The site on this target, a phage ABA sandwich domain-containing protein from Brevibacillus, combined a largely acidic helical face with loops bearing polar and hydrophobic groups. A binder had to cover this mixed surface while compensating for the water it stripped from charges and backbone. The starting design was a 113-residue nanobody (VHH).

Target sequence: MQAGREVDRKVAEALGLTGYMPCNADDCKACDNKFVRFSTTWEGMDVLVEEAAKQGFPFQIETRFMDGGLIDYRCLSIGEDRDIVHGFGDTAPQAVCRAFLKAKGIVI

Starting binder: DVQLVESGGGLVQPGGSLRLSCAASESIIRKNAMAWYRQGPGEQRELVAVITIRGVAIYADSVKGRFTISRDNAKNMVYLLMSNLRPEDTAVYYCNRFTGGPWGQGTQVTVSS

Modelled complex:
């Protein structure tokens, strides 16, 4: 699962949102259906972190320095079965979303 | 228990401004990311703006730079300041938790010359 739109839709479903469901179609005429961009913006990640914490899903976000001055991210969370799960990404929002979906048992 | 009261709508000319207000219980306002939604004639309700508990705001592209969402936890209020209004902003505006729930009656905004 690599597309931000698909990830964002799955995050919205996993959060249980009833007033907002991102459009998963590329040709959706209502192009605002995906502006809470959980996986591609810091603001979207903030919404996810805040709401997930209310639902009992904490996050630990670690920056990692890679060769050539590149930065990568690891995010830890705890699944519903109390297992520690990891999400990795080139950005913090990506890593957090991946960790959250793994914590909810959603294949990504 | 969950009661959301929207107000501040009205008829305004293009380019005008309005401030919408949302009153809700302390438990709703202080414990949730809050959002404004709107529904135009014959359309589905769509999300317009979100503000987190910590005050981070996110906007639909069609309103970014023109609308400002804010919260006042001491008064248990959420606001939507709308500037440079356009006819396509005509809709009934609703506030709610970002996660959704029971809806209020909304407040009508009509932008026409």
């Amino acid at each position: 699962m690599q597309a931000g739109r698909e990830v964002d839709r799955k995050v919205a479903e996993a959060l249980g949102l009833t007033g907002y469901m991102p459009c998963n179609a590329d040709d959706c005429k209502a192009c605002d259906n995906k502006f809470v961009r959980f996986s591609t913006t810091w603001e979207g990640m903030d919404v996810l972190v805040e709401e997930a914490a209310k639902q009992g899903f904490p996050f630990q976000i670690e920056t990692r320095f890679m060769d050539g001055g590149l930065i990568d991210y690891r995010c830890l969370s705890i699944g519903e079965d109390r297992d520690i799960v990891h999400g990795f990404g080139d950005t913090a929002p990506q890593a957090v979303c991946r960790a959250f979906l793994k914590a909810k048992g959603i294949v990504i | 228990d969950v009661q959301l009261v929207e107000s501040g709508g009205g008829l305004v000319q293009p380019g005008g401004s309005l401030r919408l207000s949302c009153a809700a219980s302390e438990s709703i306002i202080r414990k949730n990311a809050m959002a404004w939604y709107r529904q135009g004639p014959g359309e589905q309700r769509e999300l317009v703006a979100v503000i987190t508990i910590r005050g981070v705001a996110i906007y639909a592209d069609s309103v970014k730079g023109r609308f400002t969402i804010s919260r006042d936890n001491a008064k248990n209020m959420v606001y939507l300041l709308m500037s440079n209004l356009r006819p396509e902003d005509t809709a009934v505006y609703y506030c709610n938790r970002f996660t959704g729930g029971p809806w209020g009656q909304g407040t009508q905004v009509t932008v026409s010359s």

Both chains are numbered sequentially, without an antibody scheme, and all substitutions were in the binder. Every structure and effect on binding is a computed estimate, presumably reasonable but never measured.

## Variant 1: V56R+F98L+T99V

The affinity of V56R+F98L+T99V was estimated to be higher than that of the starting design. In CDR2, R56 kept valine's contact with target E43 and added a salt bridge to target D46. In CDR3, F98 had touched target L17, Y20, V36, F38 and V47; the smaller L98 retained L17 and formed backbone hydrogen bonds with target T18. V99 stayed against target E51 but lost L17 and its backbone-to-backbone bond with T18. Binder Y37 and N96 also engaged T18. Charge pairing and a reseated CDR3 may both have helped, although no substitution was isolated. All three were carried forward.

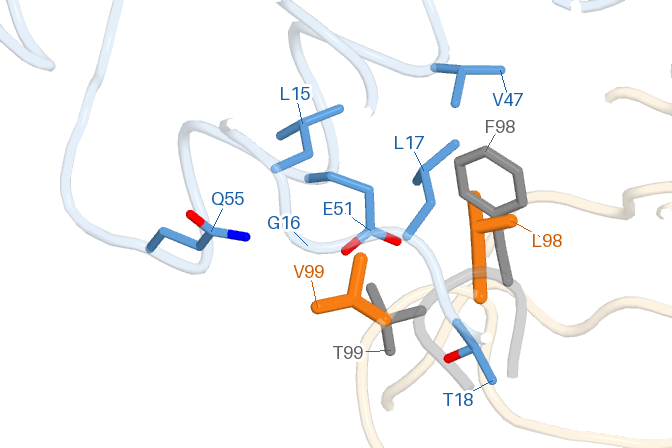
F98L+T99V near target L17, T18, V47 and E51, with old side chains gray, new ones orange and target residues blue. These views use one predicted model apiece and draw its polar contacts as dashes; only those that persist from model to model count as bonds in the text.

## Variant 2: G101L

Modeling suggested that G101L greatly loosened binding relative to the running best. G101 in CDR3 had only grazed target T18, and the variant could not be placed reliably. The loop may need glycine's flexibility or small size here.

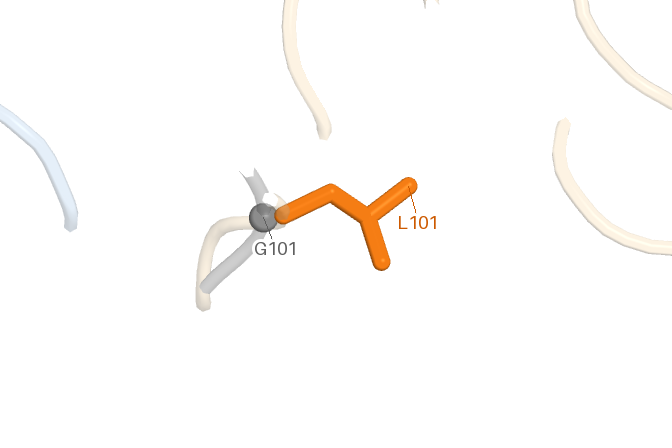
G101L, with no target residue close enough to be drawn.

## Variant 3: V99L

With V99L, the binder was predicted to fall far short of the running best. V99 had rested against target E51 while its backbone bonded to target T18. No dependable complex emerged, possibly because the longer leucine disturbed this stretch of CDR3.

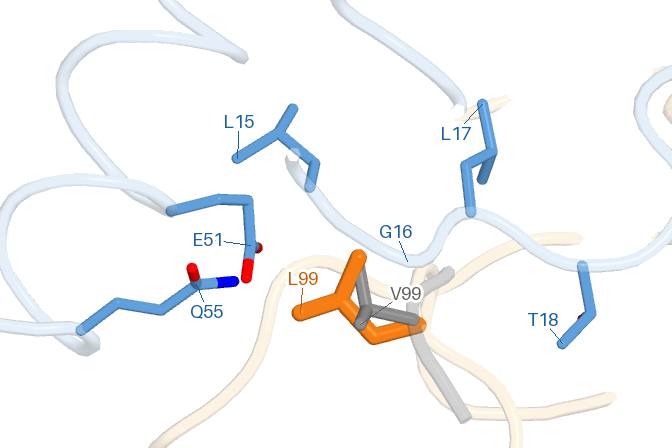
V99L near target L15, L17, T18 and E51.

## Variant 4: V50L

Grafting V50L onto the running best improved its predicted grip. This CDR2 position exchanged packing against target F35 for glancing contact with target V36 and V47, and framework Q44 gained a hydrogen bond to target K34. The light local contacts did not clearly explain the gain. L50 was retained.

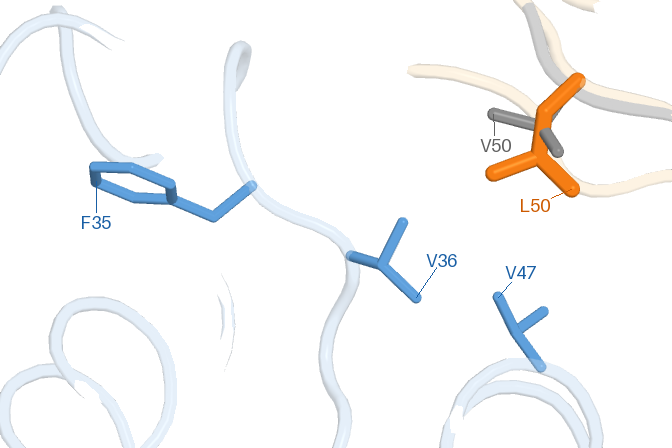
V50L near target F35, V36 and V47.

## Variant 5: L50M

The L50M variant's estimated affinity was lower than that of the running best. Methionine packed against target F35 and V47, but binder I58 lost its own contact with V47. Fuller contact at position 50 may thus have come at a neighbor's expense, and leucine stayed.

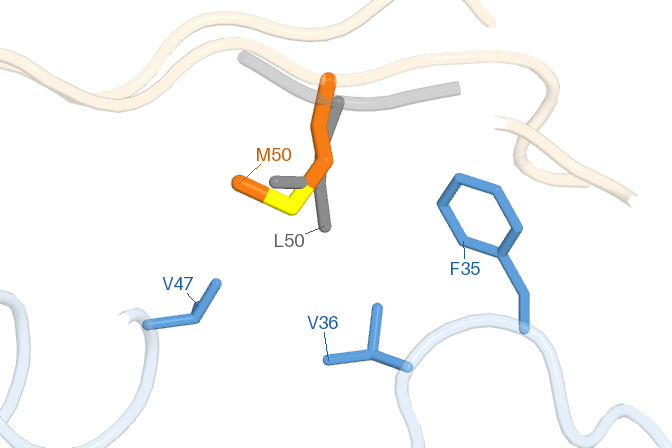
L50M near target F35, V36 and V47.

## Variant 6: R54N+R56A+L98K

Modeling indicated that R54N+R56A+L98K bound far more weakly than the running best, with no reliable arrangement on the target. It removed two CDR2 arginines facing target D46 and E50, including R56's salt bridge, and put a charge where L98 had met hydrophobic target L17. Either change could have been costly, but their shares were not separable.

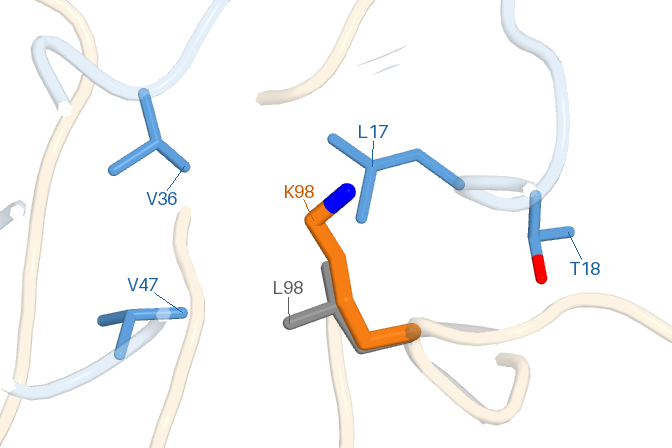
L98K, laid onto the earlier design's pose, near target L17, T18, V36 and V47.

## Variant 7: N32D+L50A+L98Y

The N32D+L50A+L98Y binder was computed to underperform the running best by a wide margin, and its placement was uncertain. The substitutions altered CDR1's hydrogen-bond partner for target K54, shortened the side chain near target V36 and V47, and introduced a bulky ring beside target L17. None could be blamed individually.

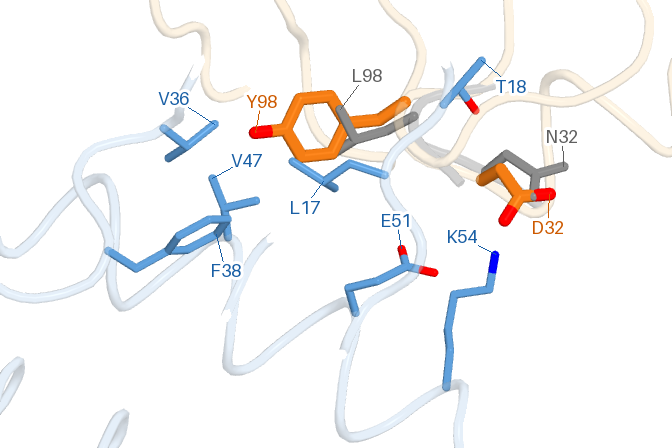
N32D+L98Y, laid onto the earlier design's pose, near target L17, T18, F38 and K54.

## Variant 8: L98T

Introducing L98T into the running best sharply loosened its predicted grip, leaving no trustworthy pose. Leucine had packed against target L17 beside its backbone bonds to target T18. Short, polar threonine probably could not provide that hydrophobic support.

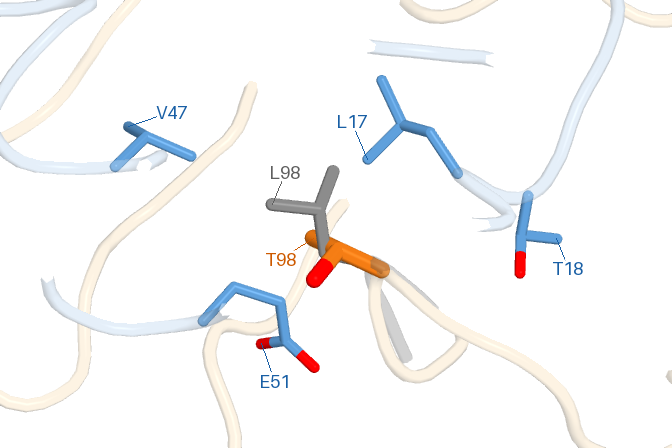
L98T near target L17, T18, V47 and E51.

## Variant 9: T52I

The affinity of T52I was estimated to exceed that of the running best. In CDR2, threonine had contacted target V47; isoleucine kept that contact and also reached target E50. A larger nonpolar side chain plausibly covered both the valine and the glutamate's aliphatic stem better. I52 was carried forward.

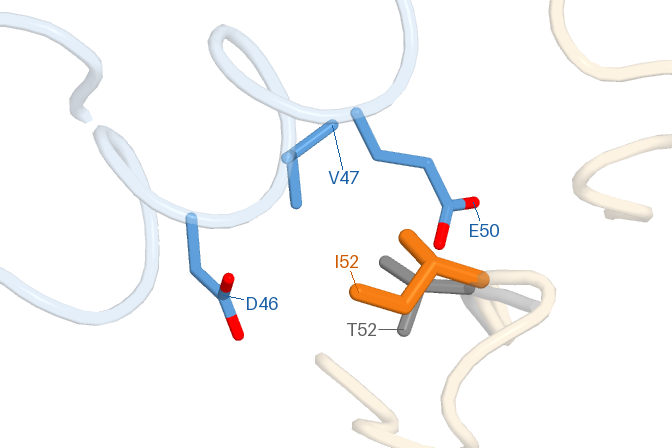
T52I near target D46, V47 and E50.

## Variant 10: A33V+I58L+G100L

The modeled complex suggested that A33V+I58L+G100L bound much less tightly than the running best. V33 in CDR1 remained marginal to the interface, and L58 in CDR2 kept isoleucine's contacts with target E43 and V47. In CDR3, L100 replaced glycine's backbone hydrogen bond to target T18 with packing, while L98 lost target E51. A distorted CDR3 was a plausible cause, though G100L was not tested alone.

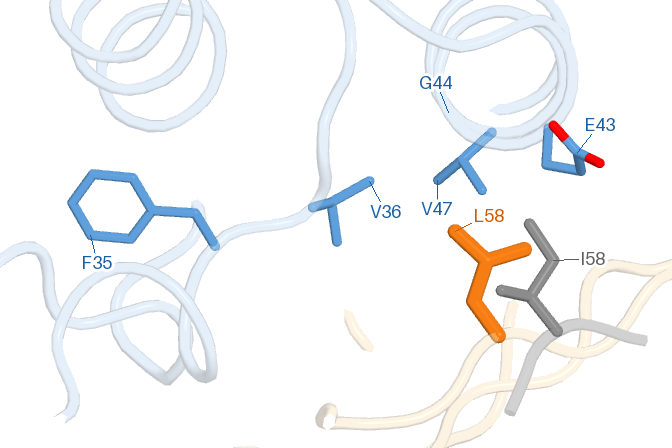
I58L near target F35, E43 and V47.

## Variant 11: V99L

Assessed with L50 and I52 now present, V99L was again predicted to perform far below the running best. Leucine kept target L17 and reached L15, but gave up E51 and the backbone bond to T18. Binder Y37 and N96 also lost target T18, suggesting that the longer side chain displaced the surrounding contacts.

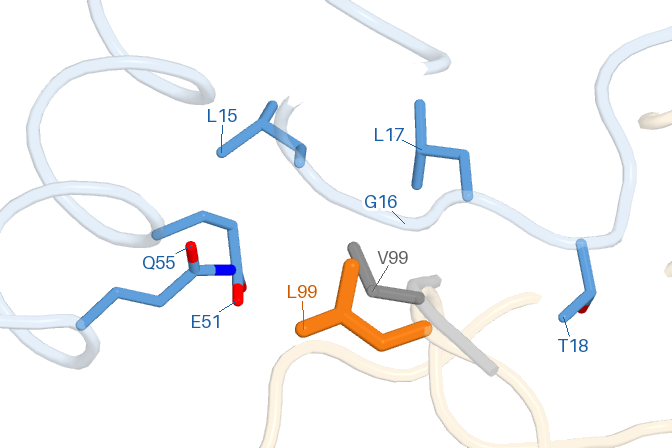
V99L near target L15, L17, T18 and E51.

## Variant 12: N96H

Grafting N96H onto the running best weakened its predicted hold. Both asparagine and histidine lay against target T18 at the base of CDR3, so the contacts did not explain the decline.

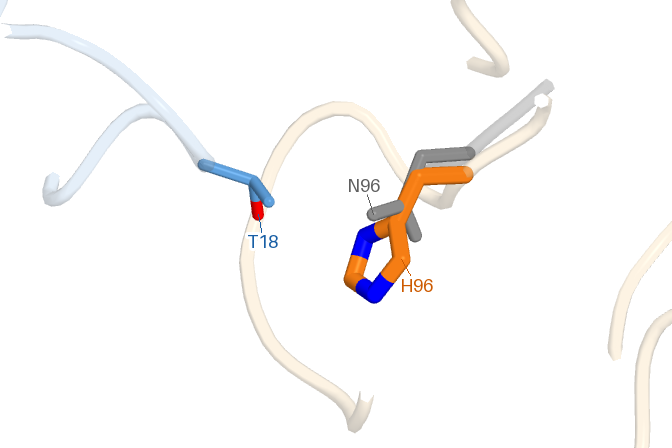
N96H beside target T18.

## Variant 13: R97D

The R97D variant's affinity was estimated to be far below that of the running best. R97 had bonded to target T18 through its backbone, whereas aspartate made no persistent contact. Binder Y37 shifted from target T18 to G19, and binder N96 also lost T18. The charge reversal may have reshaped CDR3 or been disfavored near an acidic target.

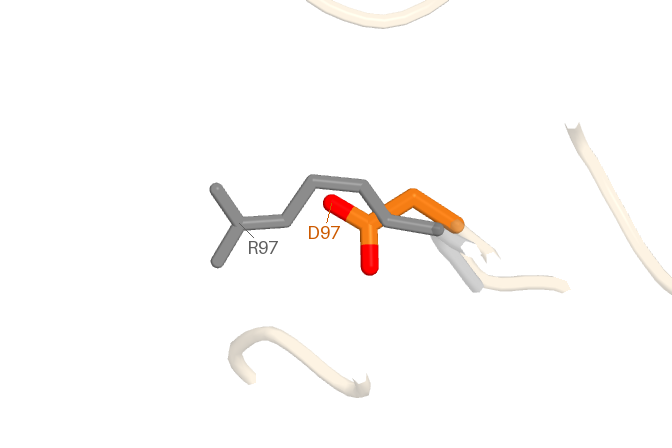
R97D, with no target residue close enough to be drawn.

## Variant 14: R54P

In the modeled complex, R54P greatly weakened binding compared with the running best. Arginine had formed salt bridges with target D46 and E50, plus a backbone hydrogen bond to E50; proline kept none of these. Binder I53 also lost target E50, and binder N32 its bond to target K54. Proline lacks both a charge and a backbone NH, and its rigidity may have spread the disruption.

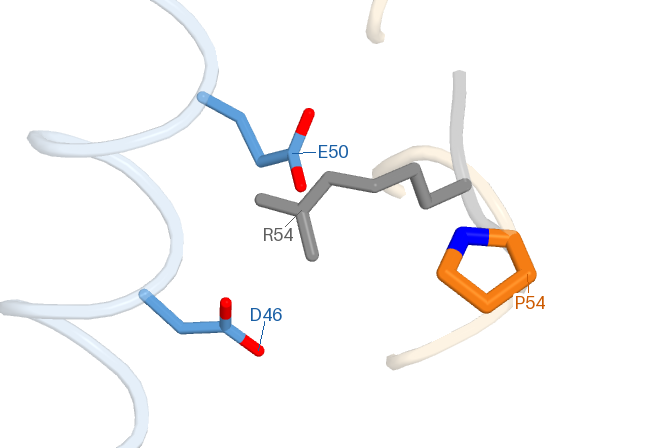
R54P near target D46 and E50.

## Variant 15: L98T

Reassessed with I52 present, L98T was predicted to trail the running best by a large margin. Threonine preserved the backbone bonds to target T18 and hydrogen-bonded to target E51, but lost leucine's packing against L17 and E51. The new polar bond apparently could not replace nonpolar contact.

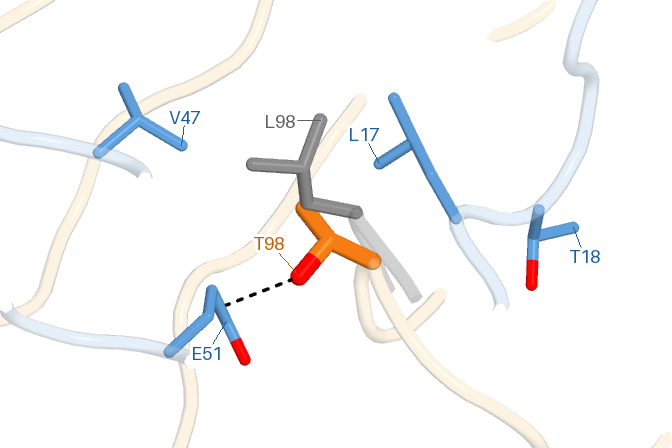
L98T near target L17, T18, V47 and E51.

## Variant 16: A33K

Adding A33K to the running best severely loosened its computed grip. Alanine in CDR1 had only brushed target E50, E51 and K54, and the lysine variant had no well-defined binding mode. Despite the nearby acids, lysine may have been too large or been repelled by target K54.

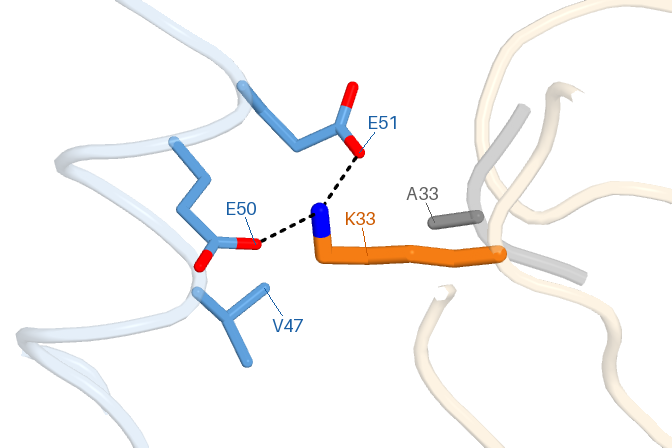
A33K near target V47, E50 and E51.

## Variant 17: I52T+I58A+V99L

The estimated affinity of I52T+I58A+V99L was much lower than that of the running best, and no reliable complex was obtained. Both binder isoleucines had packed against target V47, and V99 against target L17 and E51. T52 and L99 had each fared worse in single comparisons, so the contribution of I58A remained unknown.

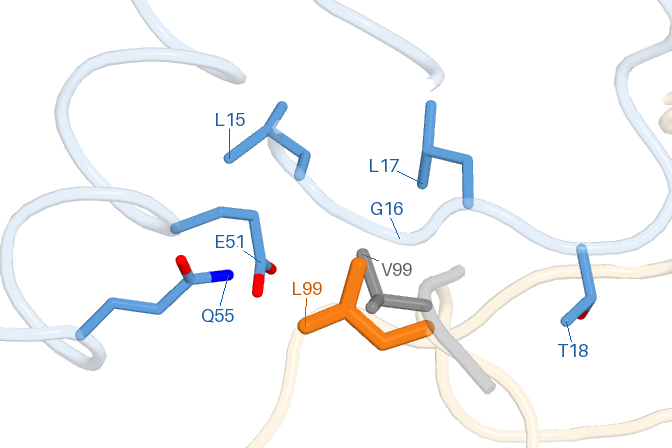
V99L near target L15, L17, T18 and E51.

## Final design and target preferences

The best design carried V50L+T52I+V56R+F98L+T99V. It was predicted to bind far better than the starting design, with moderate confidence in the modeled interface.

Final binder: DVQLVESGGGLVQPGGSLRLSCAASESIIRKNAMAWYRQGPGEQRELVALIIIRGRAIYADSVKGRFTISRDNAKNMVYLLMSNLRPEDTAVYYCNRLVGGPWGQGTQVTVSS

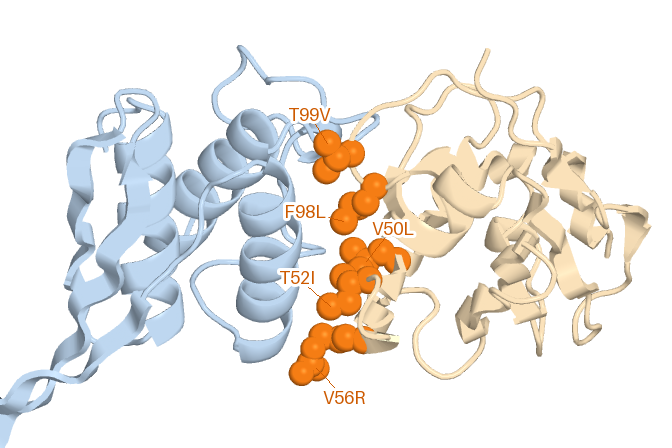
The final complex, with the target pale blue, the binder pale orange and side chains that differ from the start as orange spheres.

The predictions favored a binder whose CDR3 backbone, from position 97 to 100, hydrogen-bonded to target T18, supported by binder Y37, N96 and W103. Compact aliphatic side chains, leucine at 98 and valine at 99, covered target L17 and E51. Along the target helix, the favored CDR2 paired R54 with D46 and E50, and R56 with D46, while nonpolar I52 and I58 packed against target V47. Leucine was preferred to valine or methionine at binder position 50. At the edges, binder K31 and N32 hydrogen-bonded to target K54, and binder D61 paired with target R37.

The predictions argued against a short polar residue at binder position 98, lengthening 99 to leucine, histidine at 96, aspartate at 97, leucine at 101, proline at 54 and lysine at 33. Keeping glycine at 100 also appeared prudent, although that evidence came only from a combined variant.